# Design review of a minibinder for a recombinase catalytic domain

Target, a resolvase/invertase-type recombinase catalytic domain-containing protein from Cunninghamellaceae: MSRPMTTVGYARKSPGKERFDARCSLLRKLVKRLEDRGLCTKVFISPSSQSDEPIMLRDEKKDNSMFLASISSCMGDMKNFRAMLNKKFKPVRLVVIDYAGLSTEPNDVRGFFRQYPQIKELVIDHGLTFEVIDRGDLLDNDDVLSRFDCRTSPKHRSA

Starting minibinder, 93 residues: SRYYNYLVRASSPDGFEGTYPVERRTPEGEEADVAESLASWYERAVRRRLRRDDDDDDDDDDGDIVIEVYEIDRDGSSSRRRLLSSRRIRRRR

Predicted complex (target, then binder):
């Protein structure tokens, strides 16, 4: 029996023009989906980050305290998630909603998983189905990694 | 390895039911091991939810939750599915 993993959810929303309370409502829906469908026990958010912004730079120069106060079930933003990863090495299953919910830059995804070896699995909630990707595939399998560049081509599936 | 489609089904006699279609790259012959890993993950998650609902006085022993993991067709159809793993979560305290 392998060590039990902590299942951690992460969600982001691109910058937009909606009012603060509307953005909070949208973010709460993402958090609830990660908790209910993704079975996450901890959830972190980036309330205003582009999908191509380098993952490790997200929220670093931002004060998200208003968003986090409004979405009290969240554990924090990406700064807080990275701080947790730097302090604890218990295995992590990371759950996101769609590829773009993490990143549309494959090299950023690979770099993030390279930086945090305790993240053993990435789970993508596609709505109708979940996709589970082992860290080894993210590090070594360019076909799997290329799926994160989802703005350019349909997903490729090997048989 | 190639992509396989799994269906995780959680159900109980009192009508609780959840299904989780999962796609995962799996080396040939390791489908049952993957299914056991999926079942273990969902069992732990279900057990955490049951603890959070802390209403032990109202616990119903008829509400045992069964977690099943099937291999299903590549198109997501469950018309031809093969049971790979099954677990029962007892809710009686």
């Amino acid at each position: 029996m392998s060590r039990p993993m902590t299942t951690v959810g992460y969600a982001r929303k691109s910058p937009g023009k909606e009012r603060f309370d509307a953005r909070c409502s949208l973010l709460r829906k993402l958090v609830k989906r990660l908790e209910d469908r993704g079975l996450c026990t901890k959830v972190f958010i980036s309330p205003s980050s582009q999908s191509d912004e380098p993952i490790m730079l997200r929220d670093e120069k931002k004060d998200n305290s208003m968003f986090l106060a409004s979405i009290s079930s969240c554990m924090g933003d990406m700064k807080n998630f990275r701080a947790m990863l730097n302090k604890k090495f218990k295995p992590v299953r990371l759950v996101v909603i769609d590829y773009a919910g993490l990143s549309t830059e494959p090299n950023d995804v690979r770099g993030f998983f390279r930086q945090y070896p305790q993240i053993k699995e990435l789970v993508i909630d596609h709505g109708l189905t979940f996709e589970v990707i082992d860290r080894g595939d993210l590090l070594d399998n360019d076909d799997v990694l290329s799926r994160f560049d989802c703005r350019t081509s349909p997903k490729h599936r090997s048989a | 390895s190639r992509y396989y489609n799994y269906l995780v089904r959680a159900s109980s006699p009192d009508g609780f039911e959840g299904t989780y279609p999962v796609e995962r790259r799996t080396p040939e012959g390791e489908e049952a091991d993957v299914a056991e890993s999926l079942a273990s993950w969902y069992e732990r998650a279900v057990r955490r939810r049951l603890r959070r609902d802390d209403d032990d006085d109202d616990d119903d022993d008829d509400g045992d939750i069964v977690i099943e993991v099937y291999e299903i067709d590549r198109d997501g159809s469950s018309s031809r599915r093969r049971l790979l793993s099954s677990r029962r979560i007892r809710r009686r305290r």

The site had two main parts. The binder's second strand paired with the target strand containing F130 and V132, while binder R24 and R25 reached the target's acidic E121, D134 and D137. The binder's first helix lay across a neighboring patch formed by target T7, L39, T41, R93 and V123. To one side, binder Y3 hydrogen-bonded to target E131 and R147.

All structures, and all judgments of whether binding rose, fell or held, came from computation rather than measurement. Each variant was built on and compared with the reference, meaning the best design up to that point.

## The helix and the surface around target L39

The R44D variant was predicted to bind the target more tightly than the starting design, and it became the reference. Binder R44 had packed against target P4, but it had also placed a positive charge near target R93. The aspartate made no lasting contact, and binder Y3 lost its hydrogen bond to target E131. Since no new interaction appeared, relief of charge repulsion was the likeliest source of the gain.

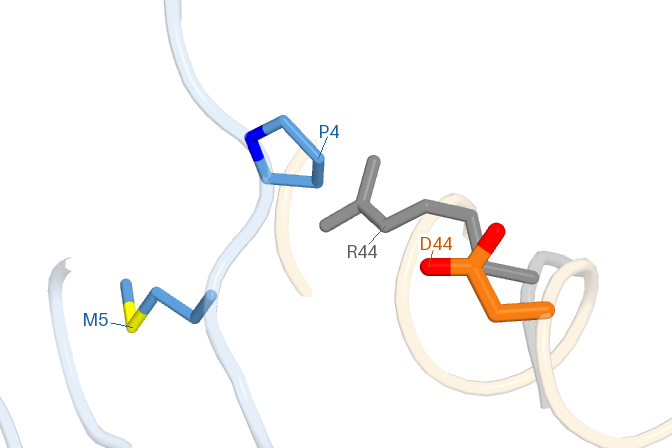
R44D beside target P4 and M5, with the old side chain in gray, the new one in orange and target residues in blue. Here and below, any dashes link polar atoms that lie close in one sampled model; the discussion ignores those that don't recur across predictions.

The binder carrying Y3F/Y20F/Y42L fell far short of the reference in predicted binding and was set aside. Binder F3 still lay against target R147 but, lacking a hydroxyl, could no longer hydrogen-bond to it. Binder F20 kept target F130 and added L39, while binder L42 touched L39 as the tyrosine had. Binder W41 also traded its hydrogen bond to target T7 for one to the G38 backbone. The missing bond to R147 was a plausible cost, although the three mutations could not be separated.

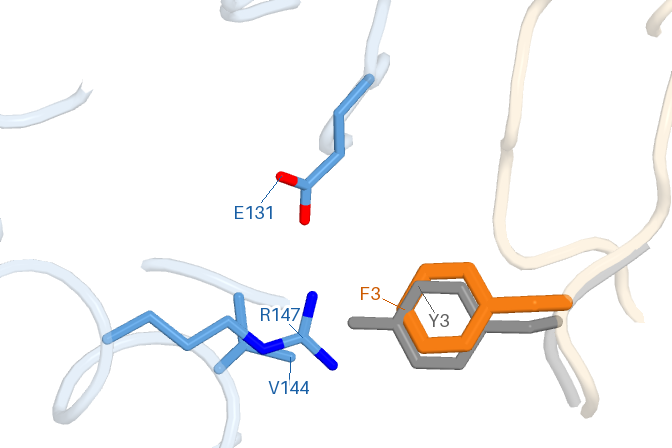
Y3F with target E131, V144 and R147.

Where Y42M/A45G was made, computed affinity climbed, and both mutations were carried forward. Binder M42 maintained the packing on target L39, whereas G45 only grazed it. Binder W41 again switched its hydrogen bond from target T7 to the G38 backbone, and it gained packing against G38 and F130. Smaller neighbors may have let the helix and its tryptophan settle more comfortably. The same shift had occurred in the previous variant, however, so it did not guarantee a gain.

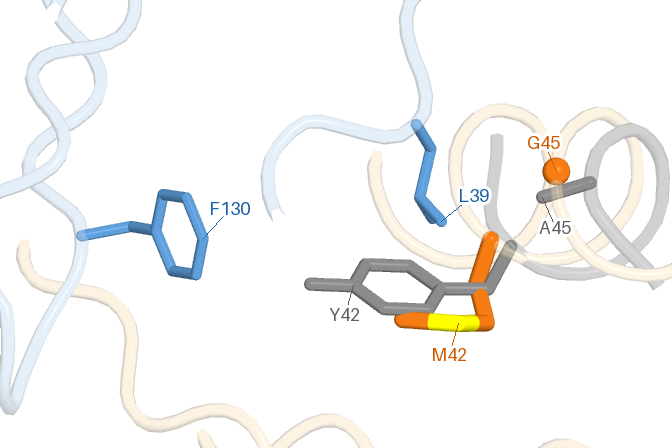
Y42M/A45G with target L39 and F130.

The E23Y/W41L variant was expected to bind far less tightly than the reference and was dropped. It could not be placed on the target with confidence, leaving no new contacts to interpret. In the reference, binder E23 had made backbone hydrogen bonds to target F130 and V132. Binder W41 had spanned target G38, L39, R93, V123 and F130. Leucine has neither the breadth of an indole nor its hydrogen-bond donor, which made W41L the stronger suspect, though it was never tested alone.

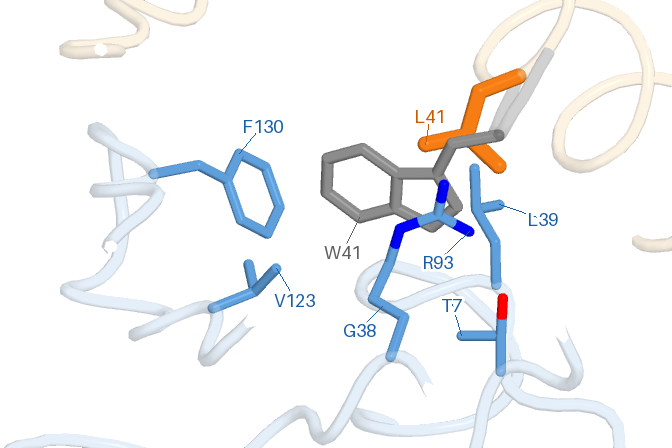
W41L with target T7, G38, L39, R93, V123 and F130.

## The acidic patch

With R24F/R25Q, the binder performed far below the reference in modelled binding, and neither mutation was kept. Binder R24 had formed salt bridges with target E121 and D134, and R25 had formed one with D137. The phenylalanine merely rested on target E121 and V132, and the glutamine brushed D137 and its neighbors. Binder V22 also lost its packing on target V132. Neutral side chains appeared to be a poor match for this cluster of carboxylates.

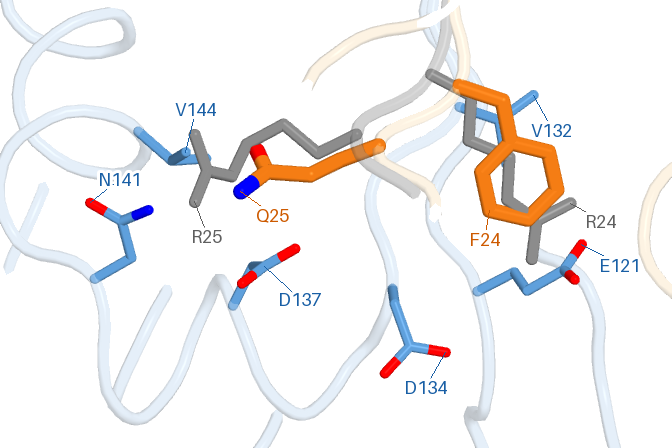
R24F/R25Q with target E121, V132, D134 and D137.

On introducing R24F/D44V/R49N, predicted affinity dropped steeply, so the reference stood. Binder F24 retained contact with target V132 but gave up the salt bridges to E121 and D134. Binder positions 44 and 49 had little contact before or after. New hydrogen bonds from binder S37 to target E121 and from binder R48 to the target E35 backbone did not compensate. With R25 intact this time, the result pointed toward a need for positive charge at binder position 24 itself.

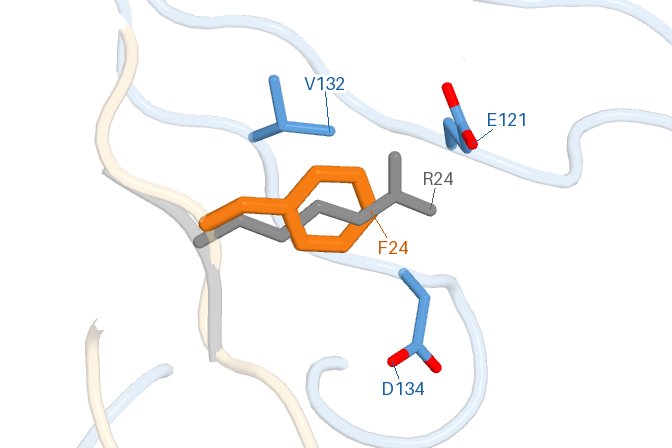
R24F with target E121, V132 and D134.

The R25K variant was predicted to bind about as well as the reference, which remained unchanged. The arginine's salt bridge to target D137 gave way to glancing lysine contacts with target V132, D134, D137 and N141. A positive charge near the acidic patch may therefore have been enough, even without a fixed ion pair.

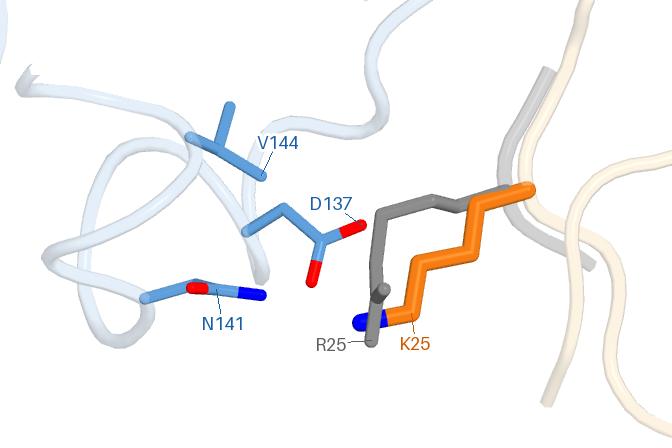
R25K with target D137, N141 and V144.

## The hydrophobic contacts at target L39 and F130

The binder carrying G45I underperformed the reference by a wide computed margin and was discarded. The isoleucine packed on target L39, which the glycine had hardly reached. At the same time, binder W41 lost its hydrogen bond to the target G38 backbone and its packing on G38 and L39. The branched side chain seemed to crowd the tryptophan out of position, buying one contact at the expense of more valuable ones.

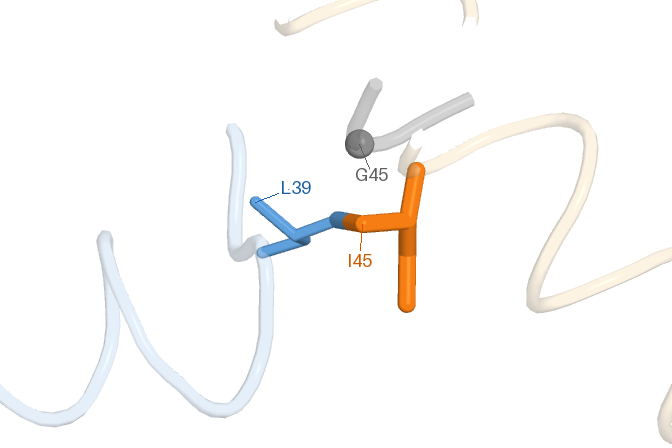
G45I with target L39.

Where Y20K/V22F was made, modelled affinity declined, and the pair was not retained. Binder K20 still lay against target F130, and binder F22 reached F130 as well as V132. Binder W41, however, lost its contact with F130. The larger ring may have competed with the tryptophan, or a charged lysine may have suited this hydrophobic surface poorly.

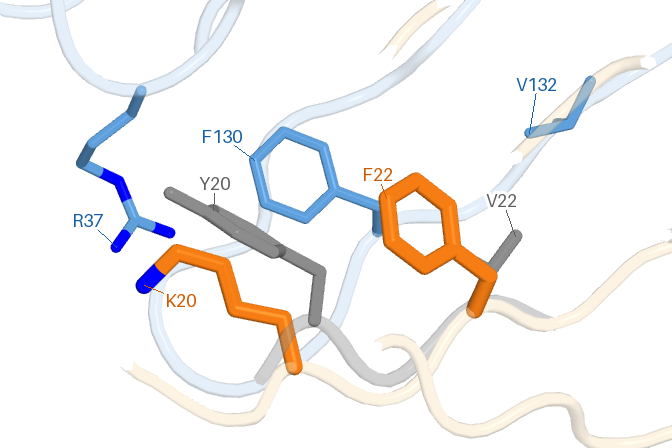
Y20K/V22F with target R37, F130 and V132.

## The paired strand and the helix periphery

The E23I/R25K/R47E variant was expected to bind roughly as tightly as the reference and did not replace it. Binder I23 kept the backbone hydrogen bonds to target F130 and V132 while removing a negative charge near target E131. Binder K25 formed the salt bridge to target D137 this time, and binder position 47 stayed clear of the target. Position 23 appeared to contribute mainly through its backbone.

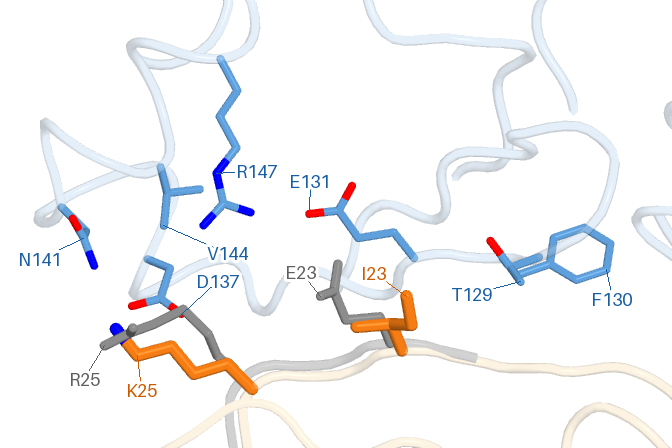
E23I/R25K with target F130, E131, D137 and N141.

With R25Y/R49Q, the binder trailed far behind the reference in predicted binding, and both mutations were rejected. The tyrosine only skimmed target V132 and D137, with no charge to sustain the salt bridge. Binder Q49 lost the arginine's faint contact with target D36. Set beside the tolerated lysine, this suggested that charge mattered at binder position 25, although R49Q could have contributed.

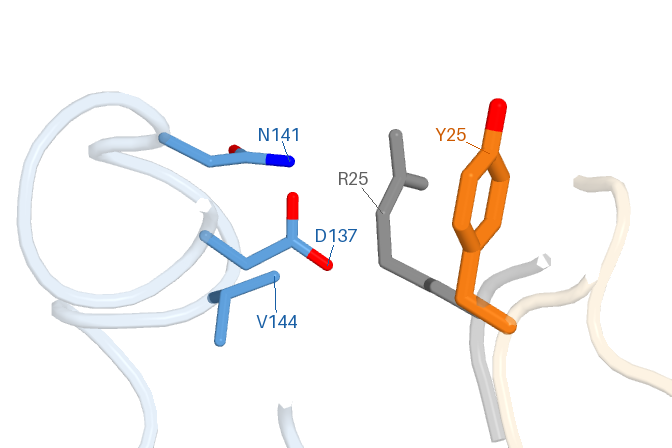
R25Y with target D137, N141 and V144.

On introducing E23D/R48K/R52L, computed affinity fell, and the reference was kept. Binder D23 preserved the strand pairing. Binder K48 still packed on target T41 and added a hydrogen bond to the C40 backbone, while binder L52 lost only a marginal contact with target D36. These contacts did not explain the decline, though aspartate's generally poor fit in β-strands was one possibility.

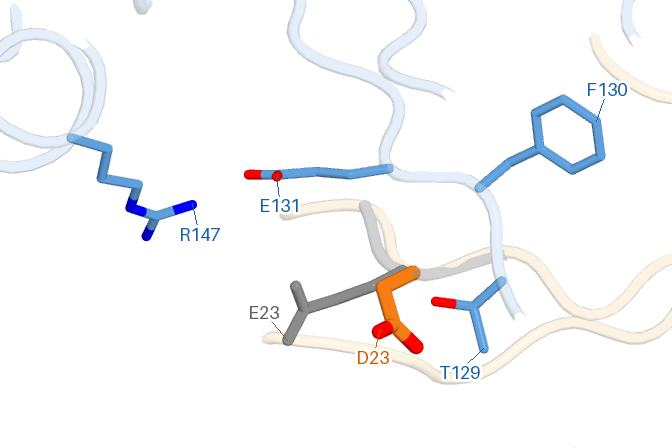
E23D with target T129, F130, E131 and R147.

The D44E variant was predicted to bind about as tightly as the reference, so the aspartate stayed. Binder D44 had just reached target M5. The longer glutamate also brushed target T6, T7, T41 and R93 without forming a salt bridge. This fit the idea that the benefit at this position came from removing the arginine's charge.

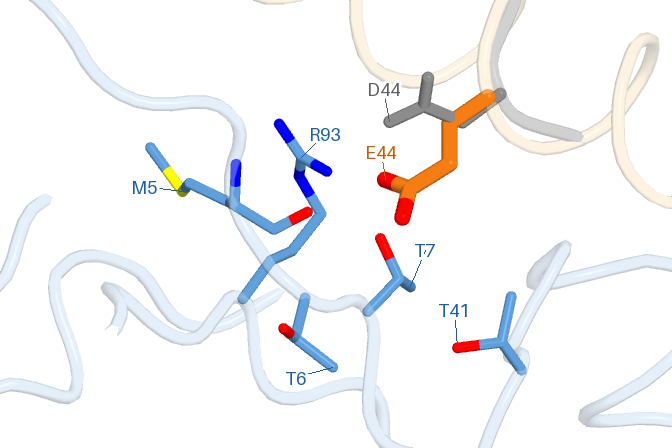
D44E with target M5, T6, T7, T41 and R93.

The binder carrying Y20M/R24K/V46L outperformed the reference in modelled binding and took its place. Binder M20 packed on target F130 as the tyrosine had. Binder K24 kept the salt bridges to target E121 and D134 and the packing on V132, while binder position 46 remained out of contact. Elsewhere, binder E23 was no longer close to target E131 and gained a salt bridge to target R157. Binder Y3 lost its packing on target R147 but kept the hydrogen bond. The better charge pairing may have helped, but no single mutation could be credited.

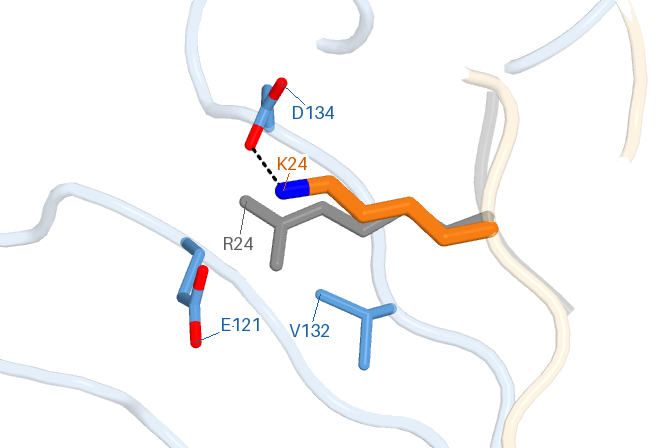
R24K with target E121, V132 and D134.

Where V22I/R49N/R74D was made, predicted affinity was essentially preserved, and the reference held. Binder I22 packed on target V132 as the valine had, and binder positions 49 and 74 made faint contacts at most. Binder M20 gained target L39, and binder R52 formed a salt bridge with target E35. Against that, binder E23 lost its bridge to target R157 and binder W41 lost target F130. The gains and losses may simply have cancelled.

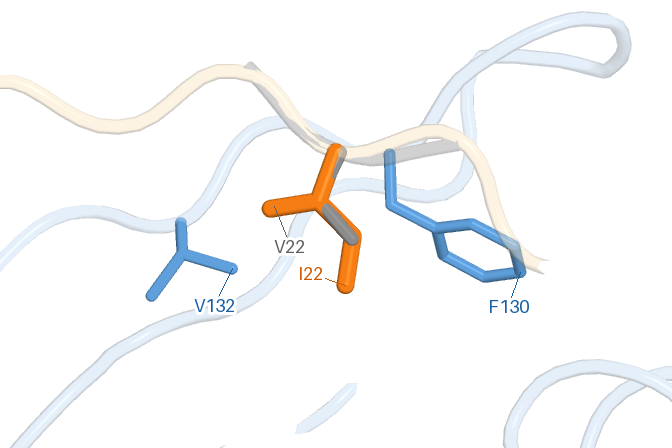
V22I with target F130 and V132.

## The interface as a whole

The best design carried Y20M/R24K/Y42M/R44D/A45G/V46L. It was predicted to bind far better than the starting design, with a confidently modelled interface.

Its sequence: SRYYNYLVRASSPDGFEGTMPVEKRTPEGEEADVAESLASWMEDGLRRRLRRDDDDDDDDDDGDIVIEVYEIDRDGSSSRRRLLSSRRIRRRR

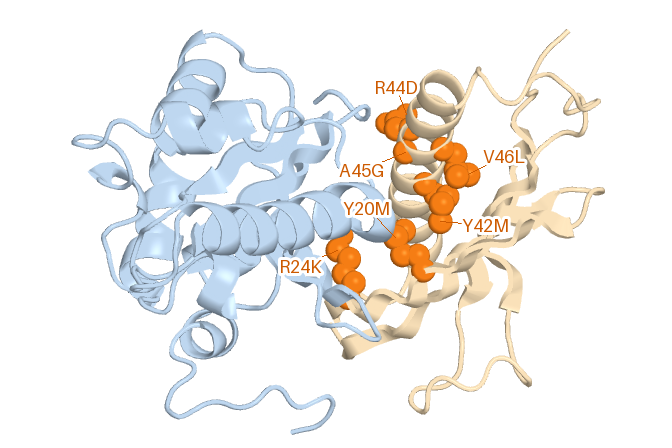
The final complex, with the target in pale blue, the binder in pale orange and side chains that differ from the start as orange spheres.

The predictions favored a binder strand paired through positions 21 and 23 with the backbone of target F130 and V132. They favored arginine or lysine at binder positions 24 and 25, facing target E121, D134 and D137. Every variant with a neutral residue at either position fared far worse, though each also carried other mutations. The best design had methionine at binder position 20 against target F130, and valine or isoleucine suited position 22 against V132.

On the helix, the predictions favored W41 spread across target G38, L39, R93, V123 and F130, with methionine at binder position 42 and glycine at 45. Aspartate or glutamate suited binder position 44. More tentatively, they supported keeping the hydroxyl of binder Y3 for target R147. The clearest things to avoid were a positive charge beside target R93, loss of positive charge over the acidic patch, and bulk that crowded the binder's tryptophan.